User: What is the target, and where does the binder sit on it?

Expert: The target is Si:dkey-33c12.4 from Percomorphaceae, possibly just one domain of the protein. The binder, a nanobody, is modelled against a mostly helical patch near its N-terminus. Nothing here is measured in a lab: the structures are computed, and each effect is judged by how a prediction model rates the interface.

User: These are the sequences, numbered straight along each chain without an antibody numbering scheme.

Target: VIQLDEAFVNMGNRLAASGQYEKAVKCFTEAIKFNPKEFKLFGNRSLCFERLQQYESALTDADVALSMEPNWIKGLFRKGKALCGLKRYYEASLIYKEVLRLESTKKTKV

Starting nanobody: QVQLQESGGGLVQAGGSLRLSCAASGSTSSIEYMGWYRQAPGKQREFVAISKGDLTPYAGSVKGRFTISRDNAKNTVYLQMNSLEPEDTAVYYCNVKTTGTEYWGQGTQVTVSA

Here is the predicted structure of the unmutated complex.
Amino acid sequence: VIQLDEAFVNMGNRLAASGQYEKAVKCFTEAIKFNPKEFKLFGNRSLCFERLQQYESALTDADVALSMEPNWIKGLFRKGKALCGLKRYYEASLIYKEVLRLESTKKTKV
Amino acid sequence: QVQLQESGGGLVQAGGSLRLSCAASGSTSSIEYMGWYRQAPGKQREFVAISKGDLTPYAGSVKGRFTISRDNAKNTVYLQMNSLEPEDTAVYYCNVKTTGTEYWGQGTQVTVSA
């Protein structure tokens, strides 16, 4: 059974792929209403906000996603990009260092 | 309360078209979206399409063949169904979502013969 929440996610993904980020944000916002604990939806919306140069909204959504999944690499990149857009470069550098630390810990200490 | 008036179902041969209408009346200022679901014999009710603002998501099985539209002044939603296939045979239900509840029409039968 195809659910309405999946229809909004699919539409949002298609719109984002075609560069229609304003409508994609609306689609992901609707999908979030159905699944408010699905952290990947906030990551999707953060990307769209970043592409629209709405960097504070992008940062807020990245932070929400990371509150649910703190070590999510894509989420950390979303946050770093939003911080760079806000010209908060030192904070962004700390995020990218955290990504490197997580990837080093994940792989090996050789 | 919201009252729904559905129309437009019937029998059509494969390849044909039908247009469904559903007019909402009553406390319509709280309507968030309007749309259509369908239920084929022996199957669960499935999503077809909704209209919410400028968003019109469709089920994959009907995308490109069905078009949903909405006249907000009349609180009426339409479903234009083109290139109908026997697999589209179902009872089609108007669905209206308000802030606190959903309303369902009584359903209209659409039958597509080979």
């Amino acid at each position: 059974v195809i659910q309405l929440d999946e229809a909004f996610v699919n539409m949002g993904n298609r719109l984002a792929a075609s560069g229609q980020y304003e409508k994609a944000v609306k689609c992901f916002t609707e999908a979030i209403k159905f699944n408010p604990k699905e952290f990947k939806l906030f990551g999707n919306r953060s990307l769209c906000f970043e592409r629209l140069q709405q960097y504070e909204s992008a940062l807020t959504d990245a932070d929400v996603a990371l509150s649910m999944e703190p070590n999510w690499i894509k989420g950390l990149f979303r946050k770093g990009k939003a911080l760079c857009g806000l010209k908060r470069y030192y904070e962004a550098s700390l995020i990218y260092k955290e990504v490197l630390r997580l990837e080093s810990t994940k792989k090996t200490k050789v | 309360q919201v009252q729904l008036q559905e129309s437009g179902g019937g029998l059509v041969q494969a390849g044909g078209s039908l247009r469904l209408s559903c007019a909402a009346s009553g406390s319509t200022s709280s309507i968030e979206y309007m749309g259509w679901y369908r239920q084929a014999p022996g199957k669960q009710r499935e999503f077809v399409a909704i209209s919410k603002g400028d968003l019109t998501p469709y089920a994959g099985s009907v995308k490109g063949r069905f078009t949903i539209s909405r006249d907000n002044a009349k609180n009426t939603v339409y479903l234009q169904m083109n290139s109908l296939e026997p697999e589209d045979t179902a009872v089609y239900y108007c669905n209206v979502k308000t802030t606190g509840t959903e309303y369902w029409g009584q359903g209209t039968q659409v039958t597509v013969s080979a």

What holds them together at first?

Expert: The nanobody's CDR2 makes most of the contacts. Its Ile50, Leu55 and Pro57, along with Tyr33 of CDR1 and framework Phe47, cover a hydrophobic strip that includes the target's Leu4, Ala7, Phe8, Met11 and Cys27. Alongside, the binder's Asp54 and Lys52 form salt bridges with the target's Lys26 and Glu30, respectively. This design is the reference until a mutant beats it.

User: What happens on swapping the binder's proline 57 to leucine?

Expert: Predicted binding is greatly reduced. Pro57 rests against the target's Ala7, Phe8 and Met11, and with leucine the model cannot place the nanobody reliably. Leucine is also hydrophobic, so the compact ring, or its restraint on the backbone, probably matters.

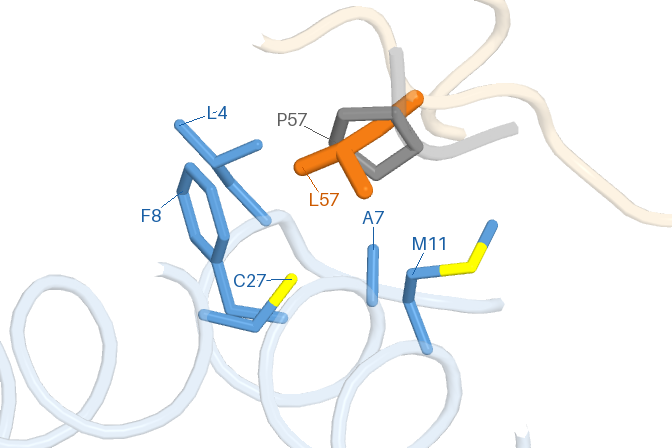
Proline 57 to leucine near the target's Ala7, Phe8 and Met11, with the old side chain gray, the new one orange and target residues blue. In every panel, a dashed line is a polar contact in that particular model; the text goes by what most predictions agree on, which may be fewer bonds.

User: And proline 57 to aspartate?

Expert: This mutant is also a far poorer predicted binder, with no dependable pose. Aspartate would bring a charge to a nonpolar contact, though the leucine result suggests that losing the ring is trouble enough.

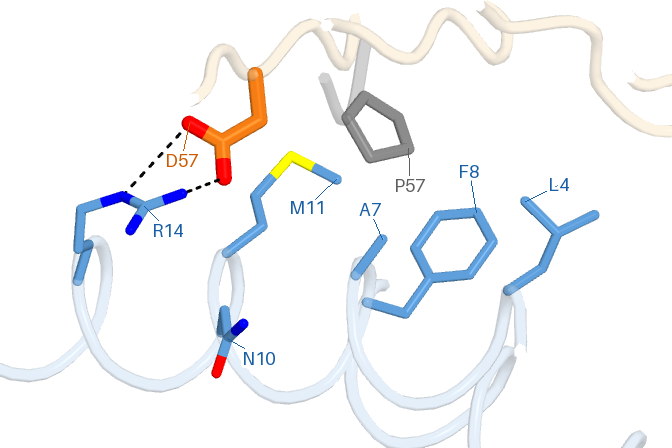
Proline 57 to aspartate, with the target's Ala7, Phe8, Met11 and Arg14.

User: How about leucine 55 to methionine, in the same loop?

Expert: Predicted affinity is lower. Leu55 nestles against the target's Phe8, Lys26 and Cys27, while the mutant's placement is uncertain. Methionine has a similar volume but is unbranched and more flexible, so it may fill that space less snugly.

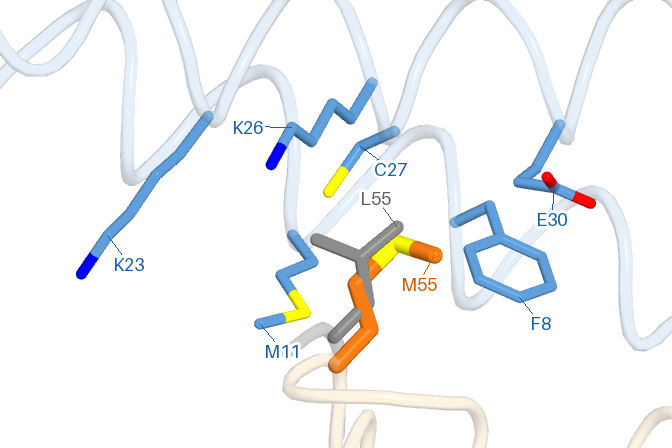
Leucine 55 to methionine, with the target's Phe8, Lys26 and Cys27.

User: In CDR1, what does tyrosine 33 to proline do?

Expert: It is predicted to destabilize the complex severely. Tyr33 leans on the target's Leu4, and no convincing arrangement emerges for the mutant. Proline removes the aromatic side chain and could also distort the backbone; this swap cannot separate the two.

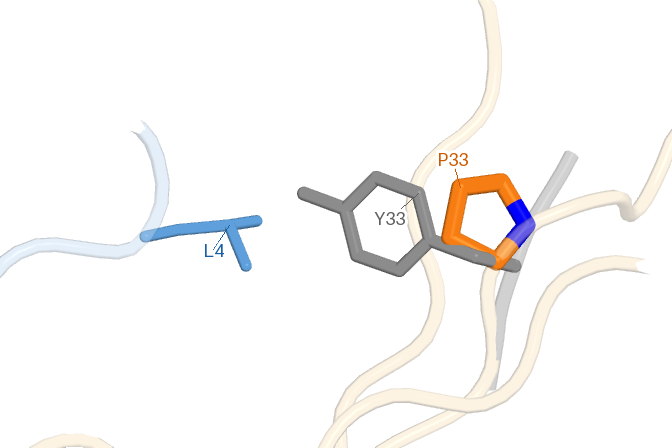
Tyrosine 33 to proline beside the target's Leu4, with the mutant overlaid on the reference pose.

User: What about aspartate 54 to glutamine, in CDR2?

Expert: The mutant is less likely to bind, by the model. Asp54 lies against the target's Lys23 and pairs with Lys26. Neutral glutamine loses the salt bridge and only grazes Lys23, which suggests that these lysines favor a negative partner.

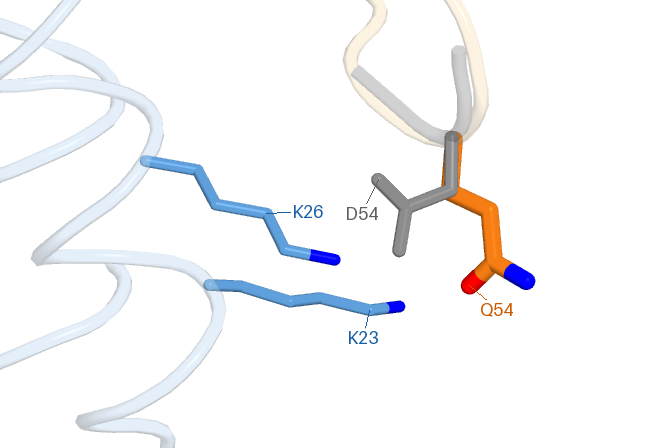
Aspartate 54 to glutamine, with the target's Lys23 and Lys26.

User: And threonine 56 to leucine, two residues along?

Expert: Predicted binding is essentially unchanged, and the reference stays. Either side chain merely brushes the target's Met11, so the extra hydrophobic surface seems to have little to cover. The binder's Tyr33 loses its contact with the target's Leu4, at no evident cost.

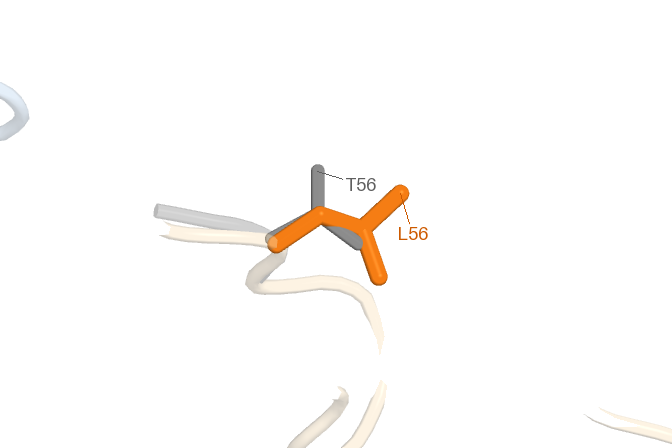
Threonine 56 to leucine, with no target residue near enough to draw.

User: How does leucine 55 to valine fare?

Expert: Predicted affinity is much lower, and the model finds no pose it trusts. Valine is shorter and branches next to the backbone, so it probably cannot reach the target's Phe8, Lys26 and Cys27 as leucine does.

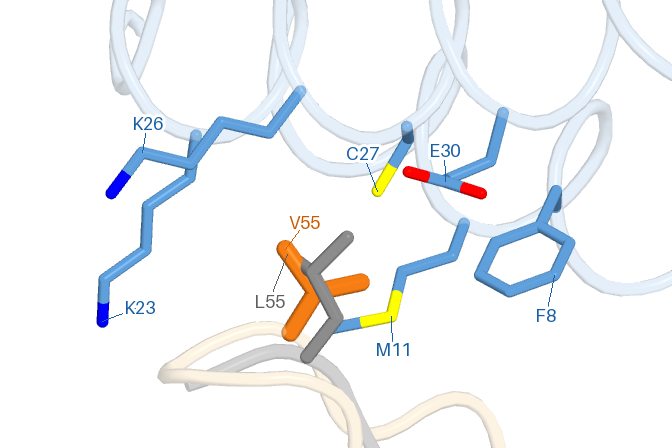
Leucine 55 to valine, with the target's Phe8, Lys26 and Cys27.

User: In CDR3, what comes of glycine 100 to threonine?

Expert: Predicted binding is improved, and this mutant becomes the reference. Neither residue keeps any lasting contact with the target, so the effect looks indirect. The binder's Tyr33 leaves the target's Leu4 to lie against Phe8 and Glu30, hydrogen bonding to the latter. The binder's Lys52 stops pressing against Glu30 but keeps its salt bridge. Threonine may restrict the loop in a way that favors this arrangement, though the contacts do not show how.

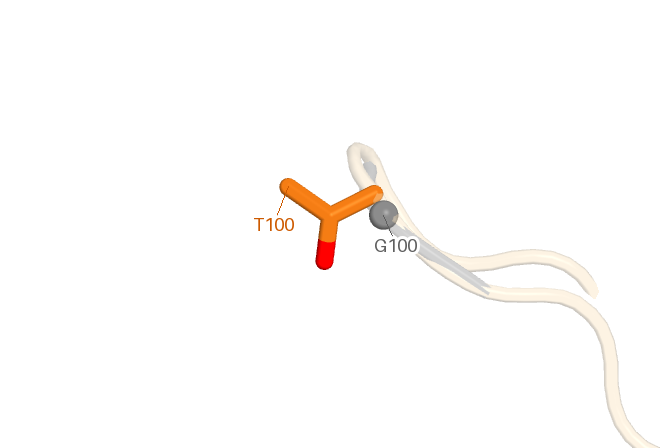
Glycine 100 to threonine, with no target residue within drawing range.

User: With Thr100 in place, what about lysine 97 to isoleucine, also in CDR3?

Expert: This swap is predicted to stabilize the complex, so the reference now carries both Ile97 and Thr100. Lys97 only skims the target's Leu4, and isoleucine lightly touches both Val1 and Leu4. New hydrogen bonds form elsewhere, from the binder's Tyr37 to the backbone of the target's Ile2, and from the binder's Glu102 to the backbone of Val1. A nonpolar side chain of this size may help the target's hydrophobic N-terminal tail settle against the nanobody.

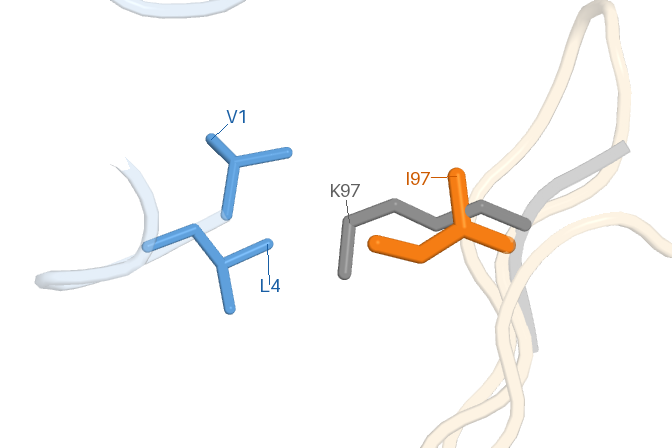
Lysine 97 to isoleucine, with the target's Val1 and Leu4.

User: What does isoleucine 50 to leucine do in CDR2?

Expert: It makes a poorer predicted binder. Both isomers sit against the target's Leu4 and Phe8, so the contacts do not explain the drop. The position of the side chain's branch may affect the fit.

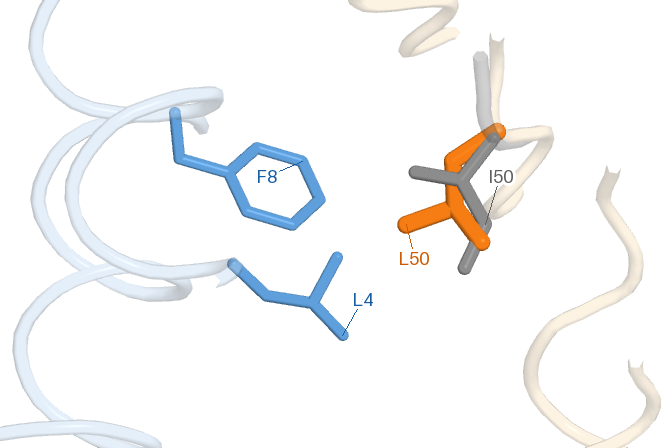
Isoleucine 50 to leucine, with the target's Leu4 and Phe8.

User: And tyrosine 33 to phenylalanine?

Expert: Predicted binding is sharply reduced. In the current reference, Tyr33 lies against the target's Phe8, Glu30 and Phe34 and hydrogen bonds to Glu30. Phenylalanine lacks only the hydroxyl, yet the mutant has no reliable pose, which points to that hydrogen bond as an important anchor.

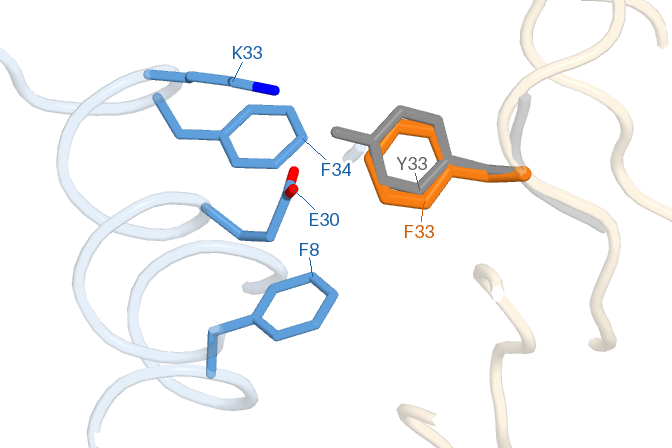
Tyrosine 33 to phenylalanine, with the target's Phe8, Glu30 and Phe34.

User: What follows from isoleucine 97 to valine?

Expert: By the model, the mutant is far less likely to bind. Valine, one carbon smaller, still grazes the target's Val1 but no longer Leu4. The binder's Phe47 also loses its packing and backbone hydrogen bond with the target's Gln3, although the binder's Lys52 regains close contact with Glu30. Simply being uncharged seems insufficient at position 97; isoleucine's reach may help seat the tail.

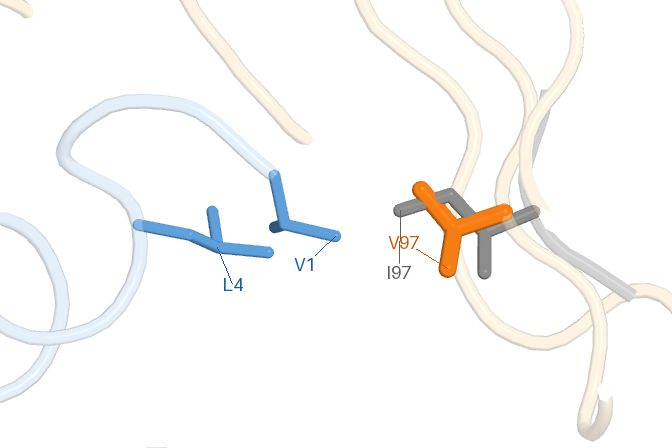
Isoleucine 97 to valine, with the target's Val1 and Leu4.

User: How about proline 57 to tyrosine?

Expert: Predicted affinity falls steeply, and the nanobody's position becomes uncertain. A large aromatic side chain seems no better able than leucine or aspartate to replace proline's close fit against the target's Ala7, Phe8 and Met11.

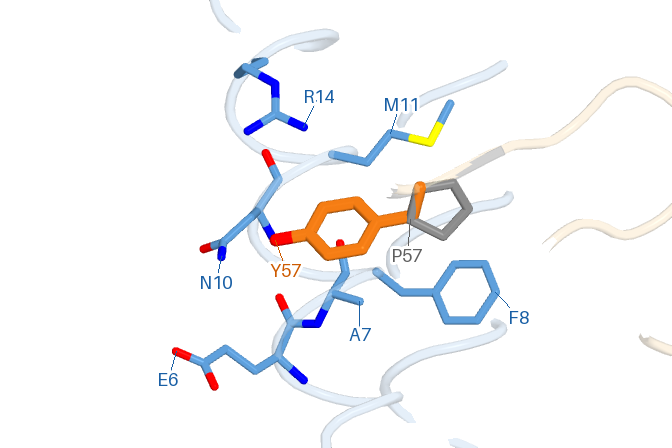
Proline 57 to tyrosine, with the mutant overlaid on the reference pose near the target's Ala7, Phe8 and Met11.

User: What does leucine 55 to methionine do in the current reference?

Expert: Predicted binding is again reduced. This time there is a pose to inspect: methionine keeps the target's Phe8, Lys26 and Cys27 but trades leucine's contact with Lys23 for one with Glu30. That shift fits the idea that leucine's branched shape suits this space better.

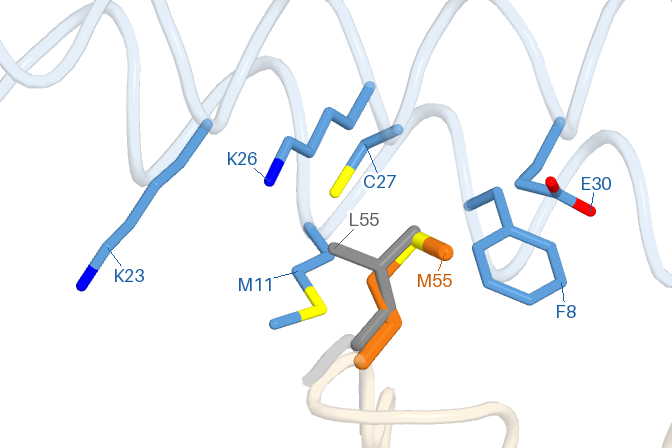
Leucine 55 to methionine, with the target's Phe8, Lys23, Lys26, Cys27 and Glu30.

User: And tyrosine 33 to methionine?

Expert: The swap is predicted to destabilize the complex greatly. Methionine keeps only the target's Phe34, giving up Phe8 and Glu30, hydrogen bond included. The binder's Lys52 moves against Glu30, and its Leu55 loses touch with the target's Lys23. As with phenylalanine, a hydrophobic side chain without the hydroxyl appears inadequate.

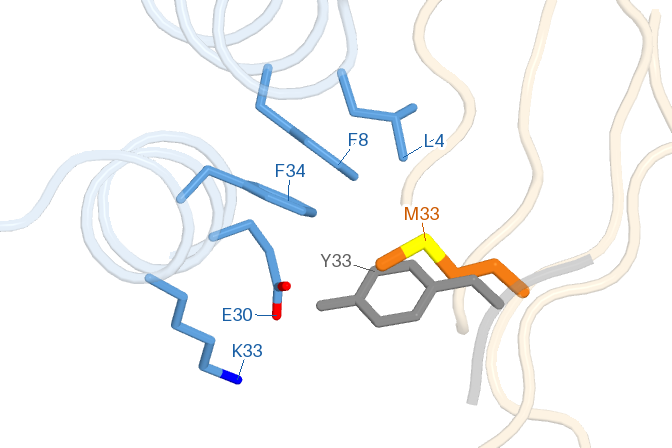
Tyrosine 33 to methionine, with the target's Phe8, Glu30 and Phe34.

User: What about aspartate 54 to serine?

Expert: Serine gives lower predicted affinity. In this reference, Asp54 rests against the target's Lys23, shares a backbone hydrogen bond with it and forms the salt bridge to Lys26. Serine retains just a glancing contact with Lys23. Since both a longer and a shorter neutral residue fall short, the missing charge is the likeliest cause.

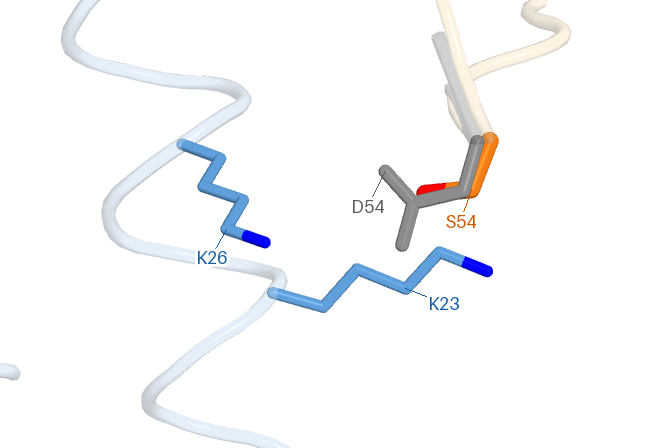
Aspartate 54 to serine, with the target's Lys23 and Lys26.

User: How does leucine 55 to phenylalanine turn out?

Expert: It is a much poorer predicted binder, which the model cannot dock with confidence. The rigid ring is probably too bulky for the space among the target's Phe8, Lys23, Lys26 and Cys27. Smaller, larger and more flexible hydrophobic residues all trail leucine here.

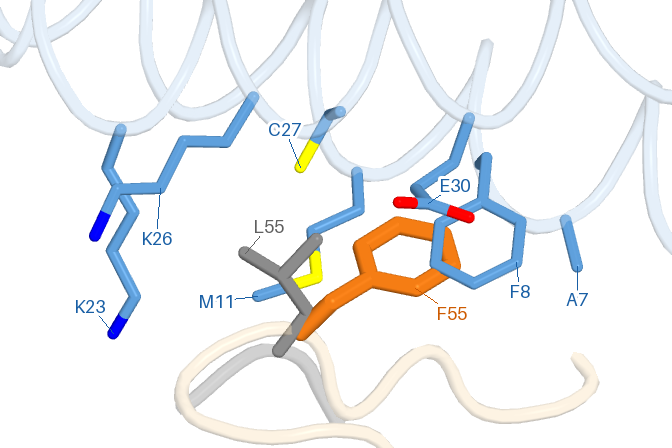
Leucine 55 to phenylalanine, with the mutant overlaid on the reference pose by the target's Phe8, Lys23, Lys26 and Cys27.

User: And proline 57 to lysine?

Expert: Predicted binding is heavily reduced. The nanobody takes a different pose, in which Lys57 lies against the target's Phe77 and Val99 and forms a salt bridge with Glu103, instead of covering Ala7, Phe8 and Met11. Those new contacts do not compensate, and the move again suggests that the original pose depends on proline.

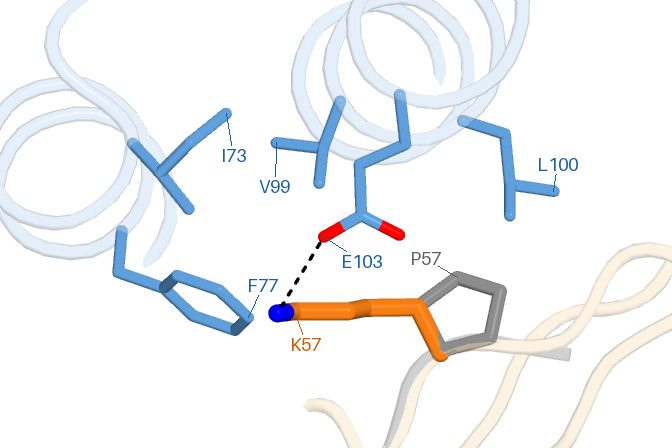
Proline 57 to lysine near the target's Phe77, Val99 and Glu103, with the reference overlaid on the mutant's pose.

User: Which design comes out best overall?

Expert: The one carrying glycine 100 to threonine and lysine 97 to isoleucine. It is a far better predicted binder than the starting nanobody, though the model is only moderately confident of its interface.

Final nanobody: QVQLQESGGGLVQAGGSLRLSCAASGSTSSIEYMGWYRQAPGKQREFVAISKGDLTPYAGSVKGRFTISRDNAKNTVYLQMNSLEPEDTAVYYCNVITTTTEYWGQGTQVTVSA

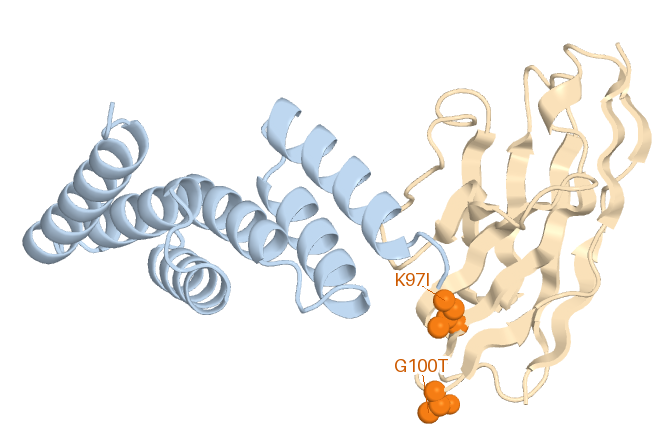
The whole final complex, with the target pale blue, the binder pale orange and the side chains that differ from the start as orange spheres.

User: So what does this target want from a binder?

Expert: The predictions favor closely fitted nonpolar side chains over the target's Leu4, Ala7, Phe8, Met11 and Cys27, supplied by the binder's Ile50, Leu55 and Pro57, with Phe47 alongside. Around them, they favor specific polar partners: tyrosine at binder position 33, with its hydroxyl on the target's Glu30, and aspartate at 54, facing the target's Lys23 and Lys26. The salt bridge from the binder's Lys52 to Glu30 persists, but no swap tests it.

In CDR3, they favor isoleucine at 97 and threonine at 100, which seem to act largely through other residues. In the best design, the binder's Tyr37, Phe47 and Glu102 hydrogen bond to the target's N-terminal tail, Val1 to Gln3. Binder position 56 accepts leucine without benefit.

The predictions argue against replacing Pro57, neutralizing Asp54, removing the hydroxyl of Tyr33, shortening Ile97 or reshaping Ile50 and Leu55. At this site, even a conservative swap can carry a large predicted cost.